Nanobody changes against a Sphingobium oxidoreductase

Target oxidoreductase: MLAIERRLLMPVIDMEARPVSDTWIDGALDHRIAAEPLVVPIATLVVLSPGEVEEARPIGVRVTPGAEIERLFAMVDHLDLIVIEFPSFRDGRGFTLATTLRGRHRFTGDLRASGQVLPDQFAALCACGFSTIETSASHPPEQWQRALAATGATDRSAGPLLKRLLTRSDTAQQEMLHLPTEAGEPG

Starting nanobody, numbered sequentially rather than by an antibody scheme: QVQLQESGGGLVQAGGSLRLSCAASERTFNRYSVGWFRQAPGREREFLAQINGAGTLTYYAESVKDRTTISRDNAKNTVYLEMNNLNADDTGIYFCAAGRLPNRYGVEDYDYWGQGTQVTVSS

Modelled complex:
Amino acid sequence: MLAIERRLLMPVIDMEARPVSDTWIDGALDHRIAAEPLVVPIATLVVLSPGEVEEARPIGVRVTPGAEIERLFAMVDHLDLIVIEFPSFRDGRGFTLATTLRGRHRFTGDLRASGQVLPDQFAALCACGFSTIETSASHPPEQWQRALAATGATDRSAGPLLKRLLTRSDTAQQEMLHLPTEAGEPG
Amino acid sequence: QVQLQESGGGLVQAGGSLRLSCAASERTFNRYSVGWFRQAPGREREFLAQINGAGTLTYYAESVKDRTTISRDNAKNTVYLEMNNLNADDTGIYFCAAGRLPNRYGVEDYDYWGQGTQVTVSS
Repeated sequence: MLAIERRLLMPVIDMEARPVSDTWIDGALDHRIAAEPLVVPIATLVVLSPGEVEEARPIGVRVTPGAEIERLFAMVDHLDLIVIEFPSFRDGRGFTLATTLRGRHRFTGDLRASGQVLPDQFAALCACGFSTIETSASHPPEQWQRALAATGATDRSAGPLLKRLLTRSDTAQQEMLHLPTEAGEPG
Repeated sequence: QVQLQESGGGLVQAGGSLRLSCAASERTFNRYSVGWFRQAPGREREFLAQINGAGTLTYYAESVKDRTTISRDNAKNTVYLEMNNLNADDTGIYFCAAGRLPNRYGVEDYDYWGQGTQVTVSS
């Protein structure tokens, strides 16, 4: 029956490895029944204008690293959730995409890891700016809790690369507030 | 640029409750995680709670989680902090702050800060 397919197999956890209340529903915009937060495939997202995405908020996207990423970047300011599907735990592109979304594109919503992720990757997921993880039957929340306990609180911080990316706007702001680098009179 | 203003502070009886509001000036407020902090006299700012932009992810400091609720109403550009069963240790200045990343709890993770609202708990 459809009831089994509609239940989450395993909880979504935060970067403290605690189960969180998650109301996001996977689906299509034309099947939205209520004002429920909807997660759409990237193929659905890329055919919408930014205005259409904004009207559909709260809205999220499910993406695998690869094609169509430039269209995702154009929409970042209109999204509330980005779920990065890891097609293999040996595929590092999801970490790079996360760092790019947080740093270069300044995504401030929920950045979620899903698919082929392992609890021993917890520190790397935190360092790249992920904020939640869709757990699986193979790796339920208690495995993530044990991985967190083994590594301690320091693994929840942003990594050095992400920290550098986040400070670029501060540098531009500092240049406006301090002396310009140009010789002669400031503008 | 996000300007934040706290309200709802004041004098509260021990055992009572507080309900603070953090109002924002910008419609893009719904893209920010919002944290609440407090600062008791002579102490550093202490993280209390955070909510992400969509309001779908919350986090509470262990010391207050059993009596604290953070929420937001993005139509009103406002985040709320409710805390119950107050005691004298809850006296201090309460700040809201907006940051670019959810699940980050240090003062350095927040770019925009309100001016703070005083809460005083009388015994």

All structures and binding outcomes here are computed, not measured.

Relative to the starting design, changing leucine 57 to histidine probably binds far worse. In CDR2, Leu57 rests against the target's Val20, and the mutant has no reliable pose. A polar ring may be a poor partner for this hydrophobic spot.

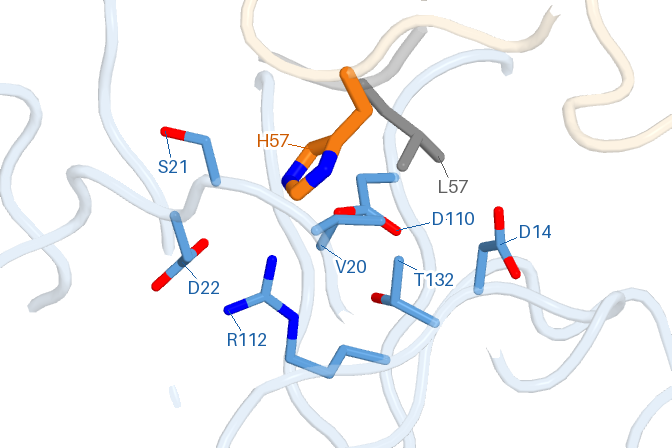
Leucine 57 to histidine, overlaid on the earlier pose near target Val20 and Asp110, with old side chains gray, new ones orange and target residues blue. Only one of the repeated predictions is pictured each time, with dashes for its possible hydrogen bonds; only those that persist from model to model count as bonds in the text.

With tyrosine 32 to arginine, the binder is likely tighter than the starting design, and this mutant becomes the current lead. Tyr32 in CDR1 only grazes target Thr108, and Arg32 makes no lasting contact, so the benefit seems indirect. The pose shifts, and neighboring Arg31 trades its salt bridge with target Asp77 for one with Glu54, adding a hydrogen bond to the Asp77 backbone.

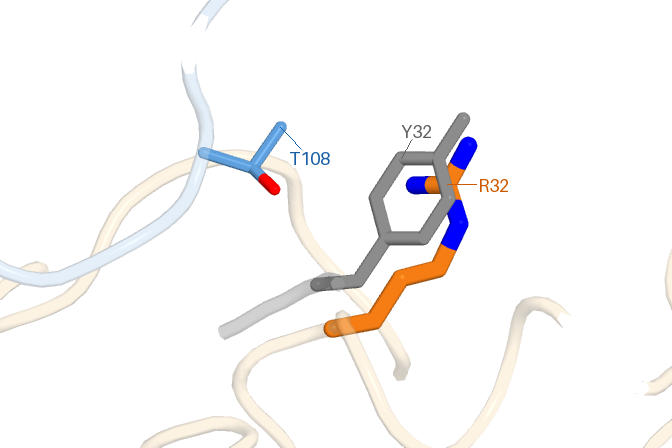
Tyrosine 32 to arginine, with target Thr108.

Swapped into the current lead, alanine 54 to serine and arginine 100 to tyrosine are predicted to impair binding. Ser54 in CDR2 touches target Asp80 as alanine does. In CDR3, Tyr100 gives up arginine's like-charge contact with target Arg106 and lies against Thr108 and Leu166. These contacts do not explain the decline.

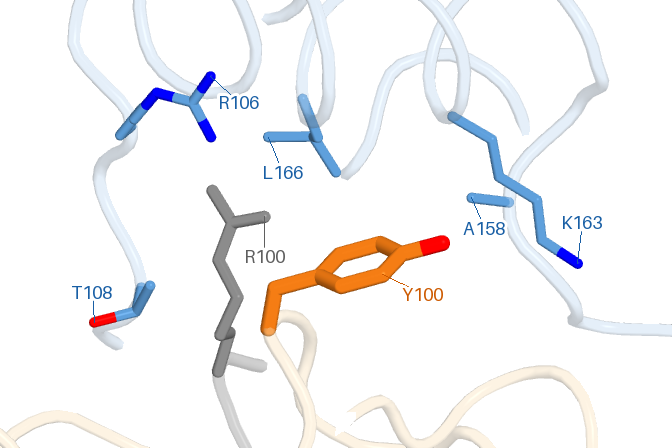
Arginine 100 to tyrosine, with target Arg106, Thr108 and Leu166.

Compared with the current lead, leucine 57 to arginine with tyrosine 105 to leucine probably binds far worse. Leu57 sits against target Val20, Asp110 and Thr132, and Tyr105 in CDR3 against Glu16. The mutant finds no dependable pose. The histidine result casts suspicion on position 57, though the changes are not separated.

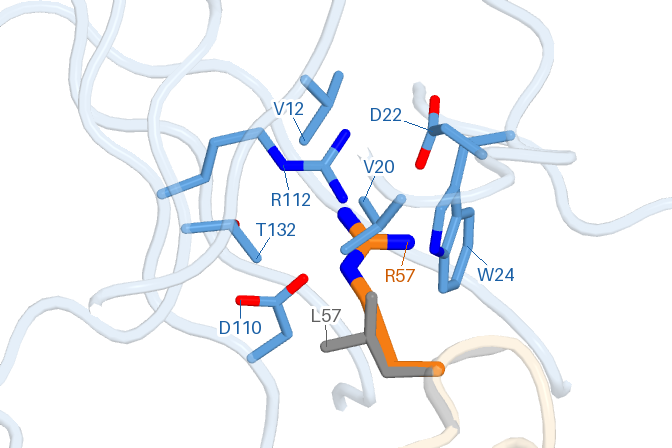
Leucine 57 to arginine, overlaid on the earlier pose near target Val20, Asp110 and Thr132.

The mutant with arginine 31 to glutamine and tyrosine 59 to threonine is likely much looser than the current lead. No convincing pose emerges. Glutamine lacks the charge that pairs Arg31 with target Glu54, and threonine may be too short to reach target Asp14 as CDR2's Tyr59 does.

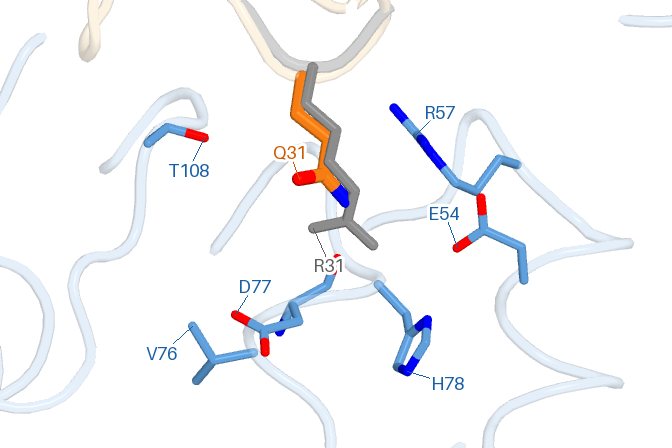
Arginine 31 to glutamine, overlaid on the earlier pose near target Glu54, Arg57 and Asp77.

Introducing arginine 100 to tyrosine and leucine 101 to asparagine is expected to weaken binding sharply. The nanobody docks differently, with Tyr100 against target Arg57 instead of Arg106. Leu101 lies along target Arg102, whereas Asn101 has no steady partner, so a small polar residue may not hold CDR3 in place.

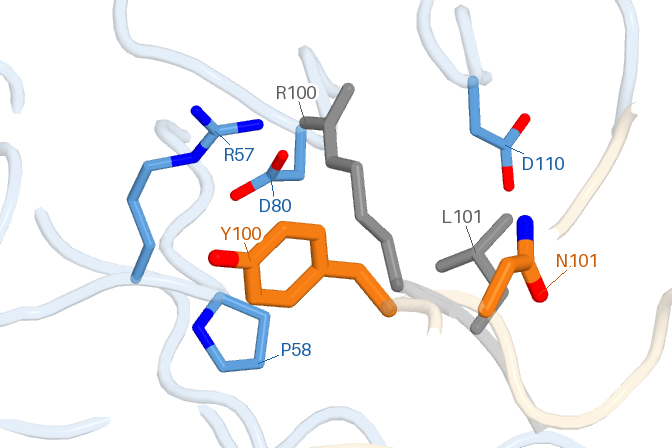
Arginine 100 to tyrosine and leucine 101 to asparagine, with the old binder overlaid on the new pose near target Arg57 and Asp80.

Relative to the current lead, arginine 31 to lysine probably binds about the same. Lys31 keeps the backbone hydrogen bond to target Thr108 but loses the links to Glu54 and Asp77. The pose shifts, and new CDR3 contacts with target Thr108, Leu166 and Cys126 may compensate. Arg31 stays.

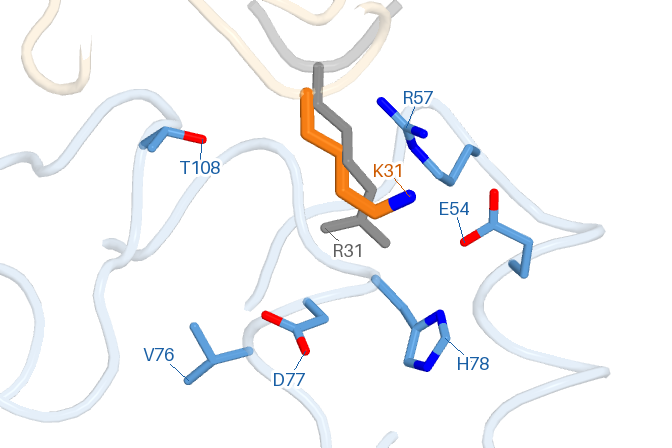
Arginine 31 to lysine, with target Glu54, Arg57, Asp77 and Thr108.

With tyrosine 105 to leucine and glutamate 108 to aspartate, the binder is likely much tighter, and both CDR3 changes enter the current lead. Position 105 leaves target Glu16 to lie against Arg156, forming a hydrogen bond between the backbones. Asp108 brushes target Lys163, where Glu108 has no steady contact. The pose shifts, and the binder's Arg104 gains a hydrogen bond to the backbone of target Cys126. The smaller side chains may let the loop settle better.

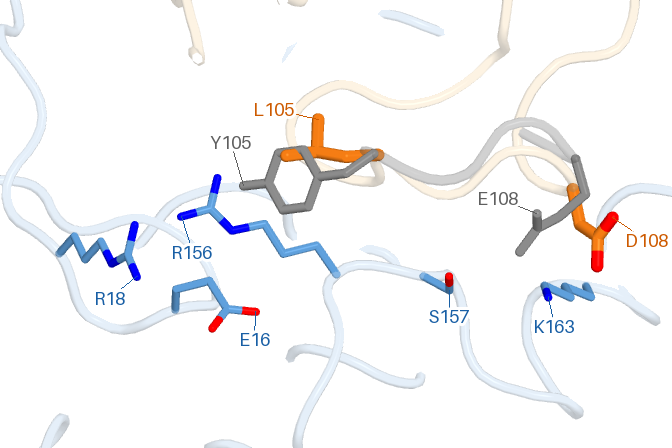
Tyrosine 105 to leucine and glutamate 108 to aspartate, with target Glu16, Arg156 and Lys163.

Swapped into the current lead, arginine 100 to phenylalanine and asparagine 103 to glycine are predicted to boost binding, and both are kept. Phe100 removes a positive charge beside target Arg106 and nestles among Arg102, Arg106, Phe107, Thr108 and Leu166. Gly103 gives up asparagine's contact with target Asp14. The ring plausibly suits this patch, but the earlier tyrosine mutants show that aromaticity is no guarantee, and glycine may contribute.

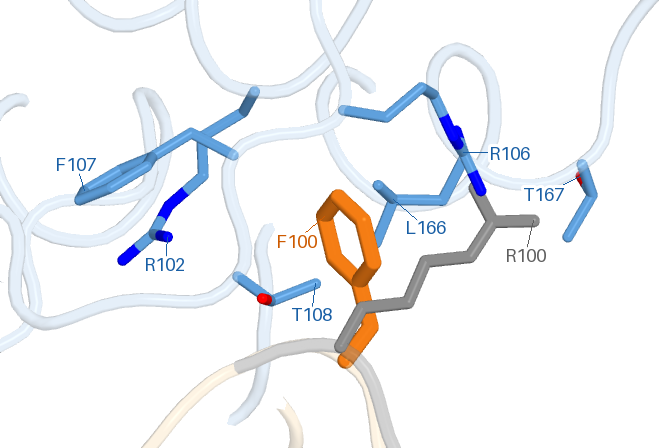
Arginine 100 to phenylalanine, with target Arg102, Arg106, Phe107, Thr108 and Leu166.

Against the current lead, arginine 31 to serine with proline 102 to glycine probably binds far worse, giving no reliable pose. Arg31 now bridges target Glu54 and Asp80, a span beyond serine's reach. Pro102 rests on target Gly109 and Ser131, and glycine there may also leave CDR3 too flexible.

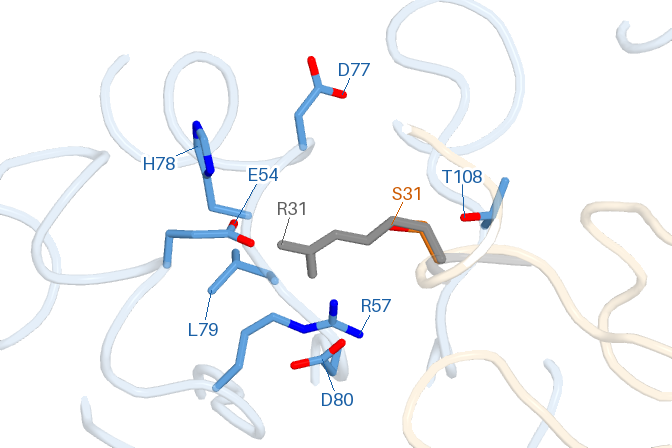
Arginine 31 to serine, overlaid on the earlier pose near target Glu54, Asp77 and Asp80.

With leucine 101 to phenylalanine, the binder is likely on par with the current lead, which stands. The ring keeps target Arg102 and adds Thr108, Gly129 and Leu166. However, Phe100 loses target Phe107 and Pro102 loses target Ser131, so the gains and losses may cancel.

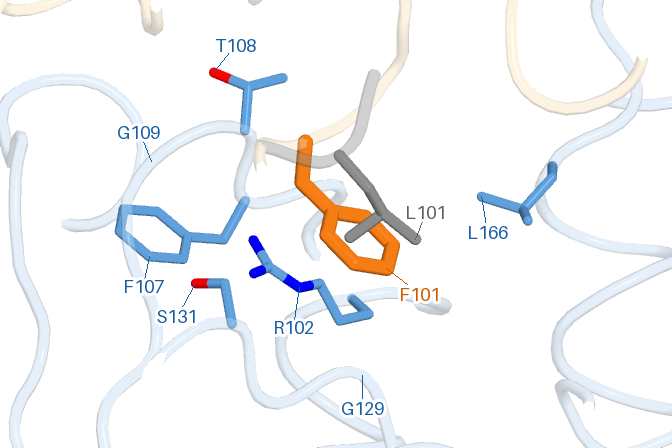
Leucine 101 to phenylalanine, with target Arg102, Thr108, Gly129 and Leu166.

Introducing glycine 53 to aspartate and arginine 104 to tyrosine is expected to impair binding severely. Gly53 in CDR2 just touches target Arg57, and Arg104 hydrogen-bonds to the backbone of target Cys126. The mutant has no trustworthy pose, perhaps through crowding at 53 or loss of arginine's hydrogen bond at 104.

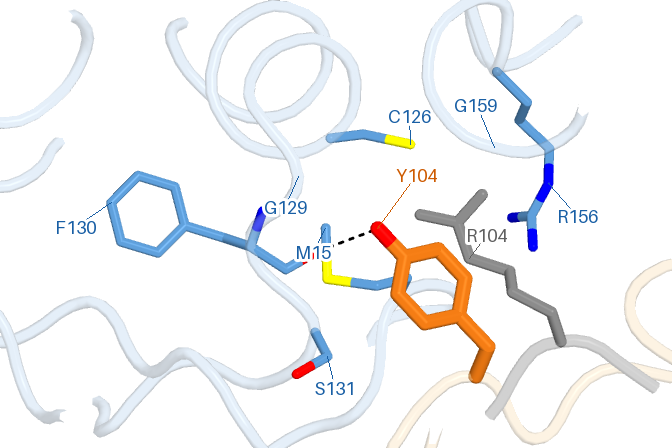
Arginine 104 to tyrosine, with target Cys126, Gly129 and Ser131.

Relative to the current lead, arginine 31 to glycine with phenylalanine 100 to methionine probably binds far worse. No clear pose is found. The pair removes both the side chain that bridges target Glu54 and Asp80 and the ring beside target Arg106 and Leu166, and either loss could be responsible.

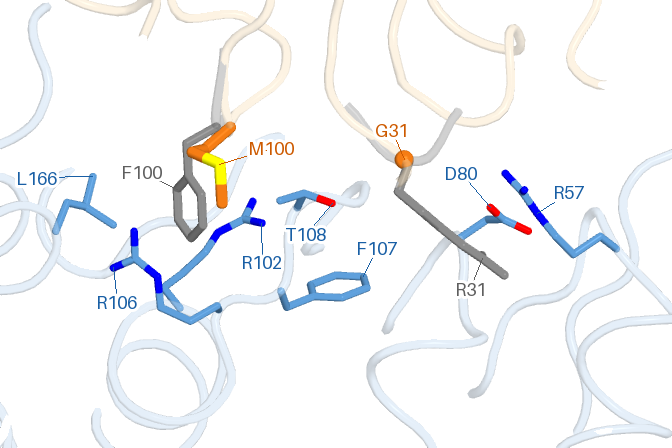
Arginine 31 to glycine and phenylalanine 100 to methionine, overlaid on the earlier pose near target Asp80, Arg106 and Leu166.

The mutant with asparagine 30 to aspartate and leucine 101 to methionine is likely level with the current lead and is not kept. In CDR1, Asp30 replaces asparagine's hydrogen bonds to target Arg57 with a salt bridge, seemingly an even trade. Met101 retains target Arg102 and also reaches Gly129.

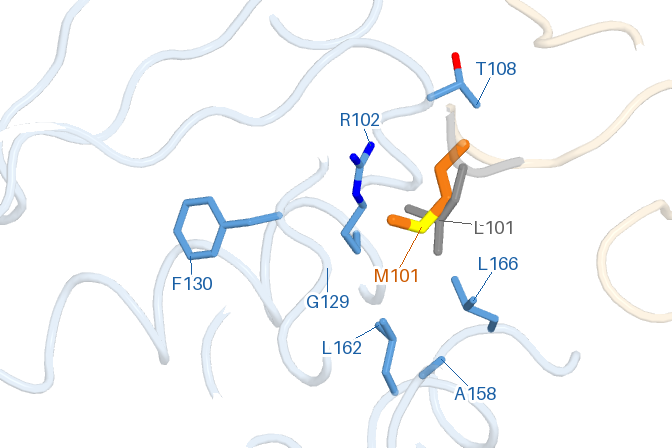
Leucine 101 to methionine, with target Arg102 and Gly129.

Swapped into the current lead, alanine 54 to leucine and phenylalanine 100 to arginine are predicted to impair binding. Arg100 again puts like charge beside target Arg106 and misses Arg102 and Phe107. Leu54 adds contacts with target Trp24 and Pro58, but Arg31 loses its salt bridge to target Asp80, possibly because of the extra bulk.

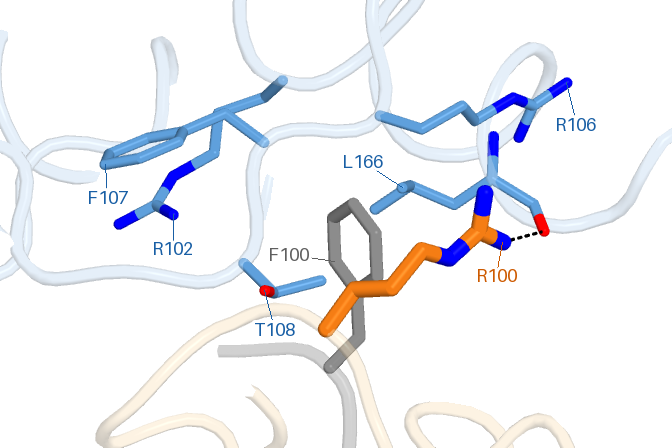
Phenylalanine 100 to arginine, with target Arg102, Arg106, Phe107 and Leu166.

Compared with the current lead, arginine 32 to glutamine with leucine 101 to tryptophan probably binds about the same, and neither is kept. Trp101 touches target Arg102 and Gly129, much as methionine does. Arg32 only skims target Thr108 and Gln32 has no steady contact, suggesting that the earlier gain there owes more to losing tyrosine than to adding charge.

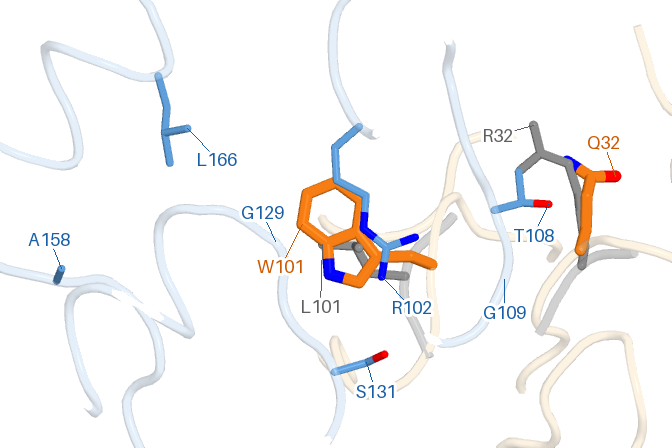
Leucine 101 to tryptophan and arginine 32 to glutamine, with target Arg102, Thr108 and Gly129.

With leucine 57 to phenylalanine and phenylalanine 100 to glycine, the binder is likely much looser than the current lead. It adopts another pose, with position 57 moving from target Val20, Asp110 and Thr132 to the surface around Thr99, Arg102 and Cys128. Gly100 holds no contact, so the pair appears to undo both hydrophobic anchors.

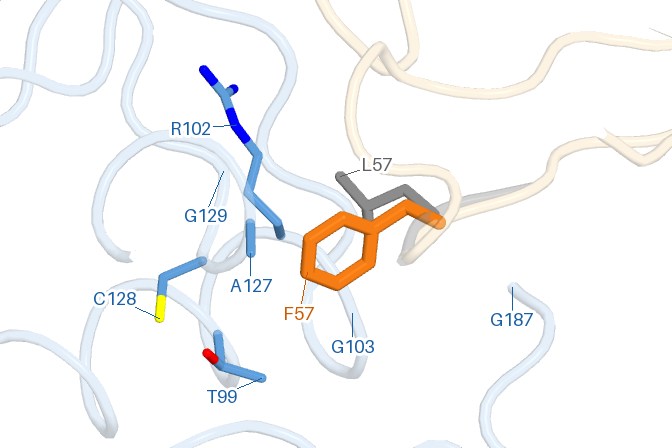
Leucine 57 to phenylalanine, with the old binder overlaid on the new pose near target Thr99, Arg102 and Cys128.

The best design carries tyrosine 32 to arginine, arginine 100 to phenylalanine, asparagine 103 to glycine, tyrosine 105 to leucine and glutamate 108 to aspartate. It has a confidently modelled interface and is predicted to bind far better than the start.

Final nanobody: QVQLQESGGGLVQAGGSLRLSCAASERTFNRRSVGWFRQAPGREREFLAQINGAGTLTYYAESVKDRTTISRDNAKNTVYLEMNNLNADDTGIYFCAAGFLPGRLGVDDYDYWGQGTQVTVSS

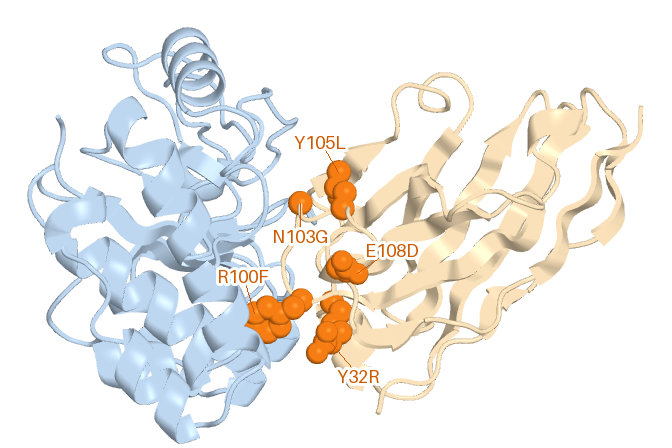
The final complex, with the target pale blue, the binder pale orange and the side chains that differ from the start as orange spheres.

Against this target, the predictions favor a long, positive side chain at binder position 31, facing target Glu54 and Asp80, and leucine at 57, against target Val20. In CDR3 they favor Phe100, paired with Gly103, to cover the patch around target Arg106 and Leu166, and the combination of Leu105 and Asp108. Position 101 accepts a range of sizeable hydrophobic residues along target Arg102, with no predicted gain over leucine. Pro102 and Arg104, which meet target Ser131 and Cys126 respectively, look worth keeping, though neither is changed alone.

The predictions disfavor histidine at binder position 57. On the weaker evidence of paired changes, they also argue against arginine or phenylalanine there, uncharged residues at 31, growth at 53 or 54, replacements for Phe100, and asparagine at 101.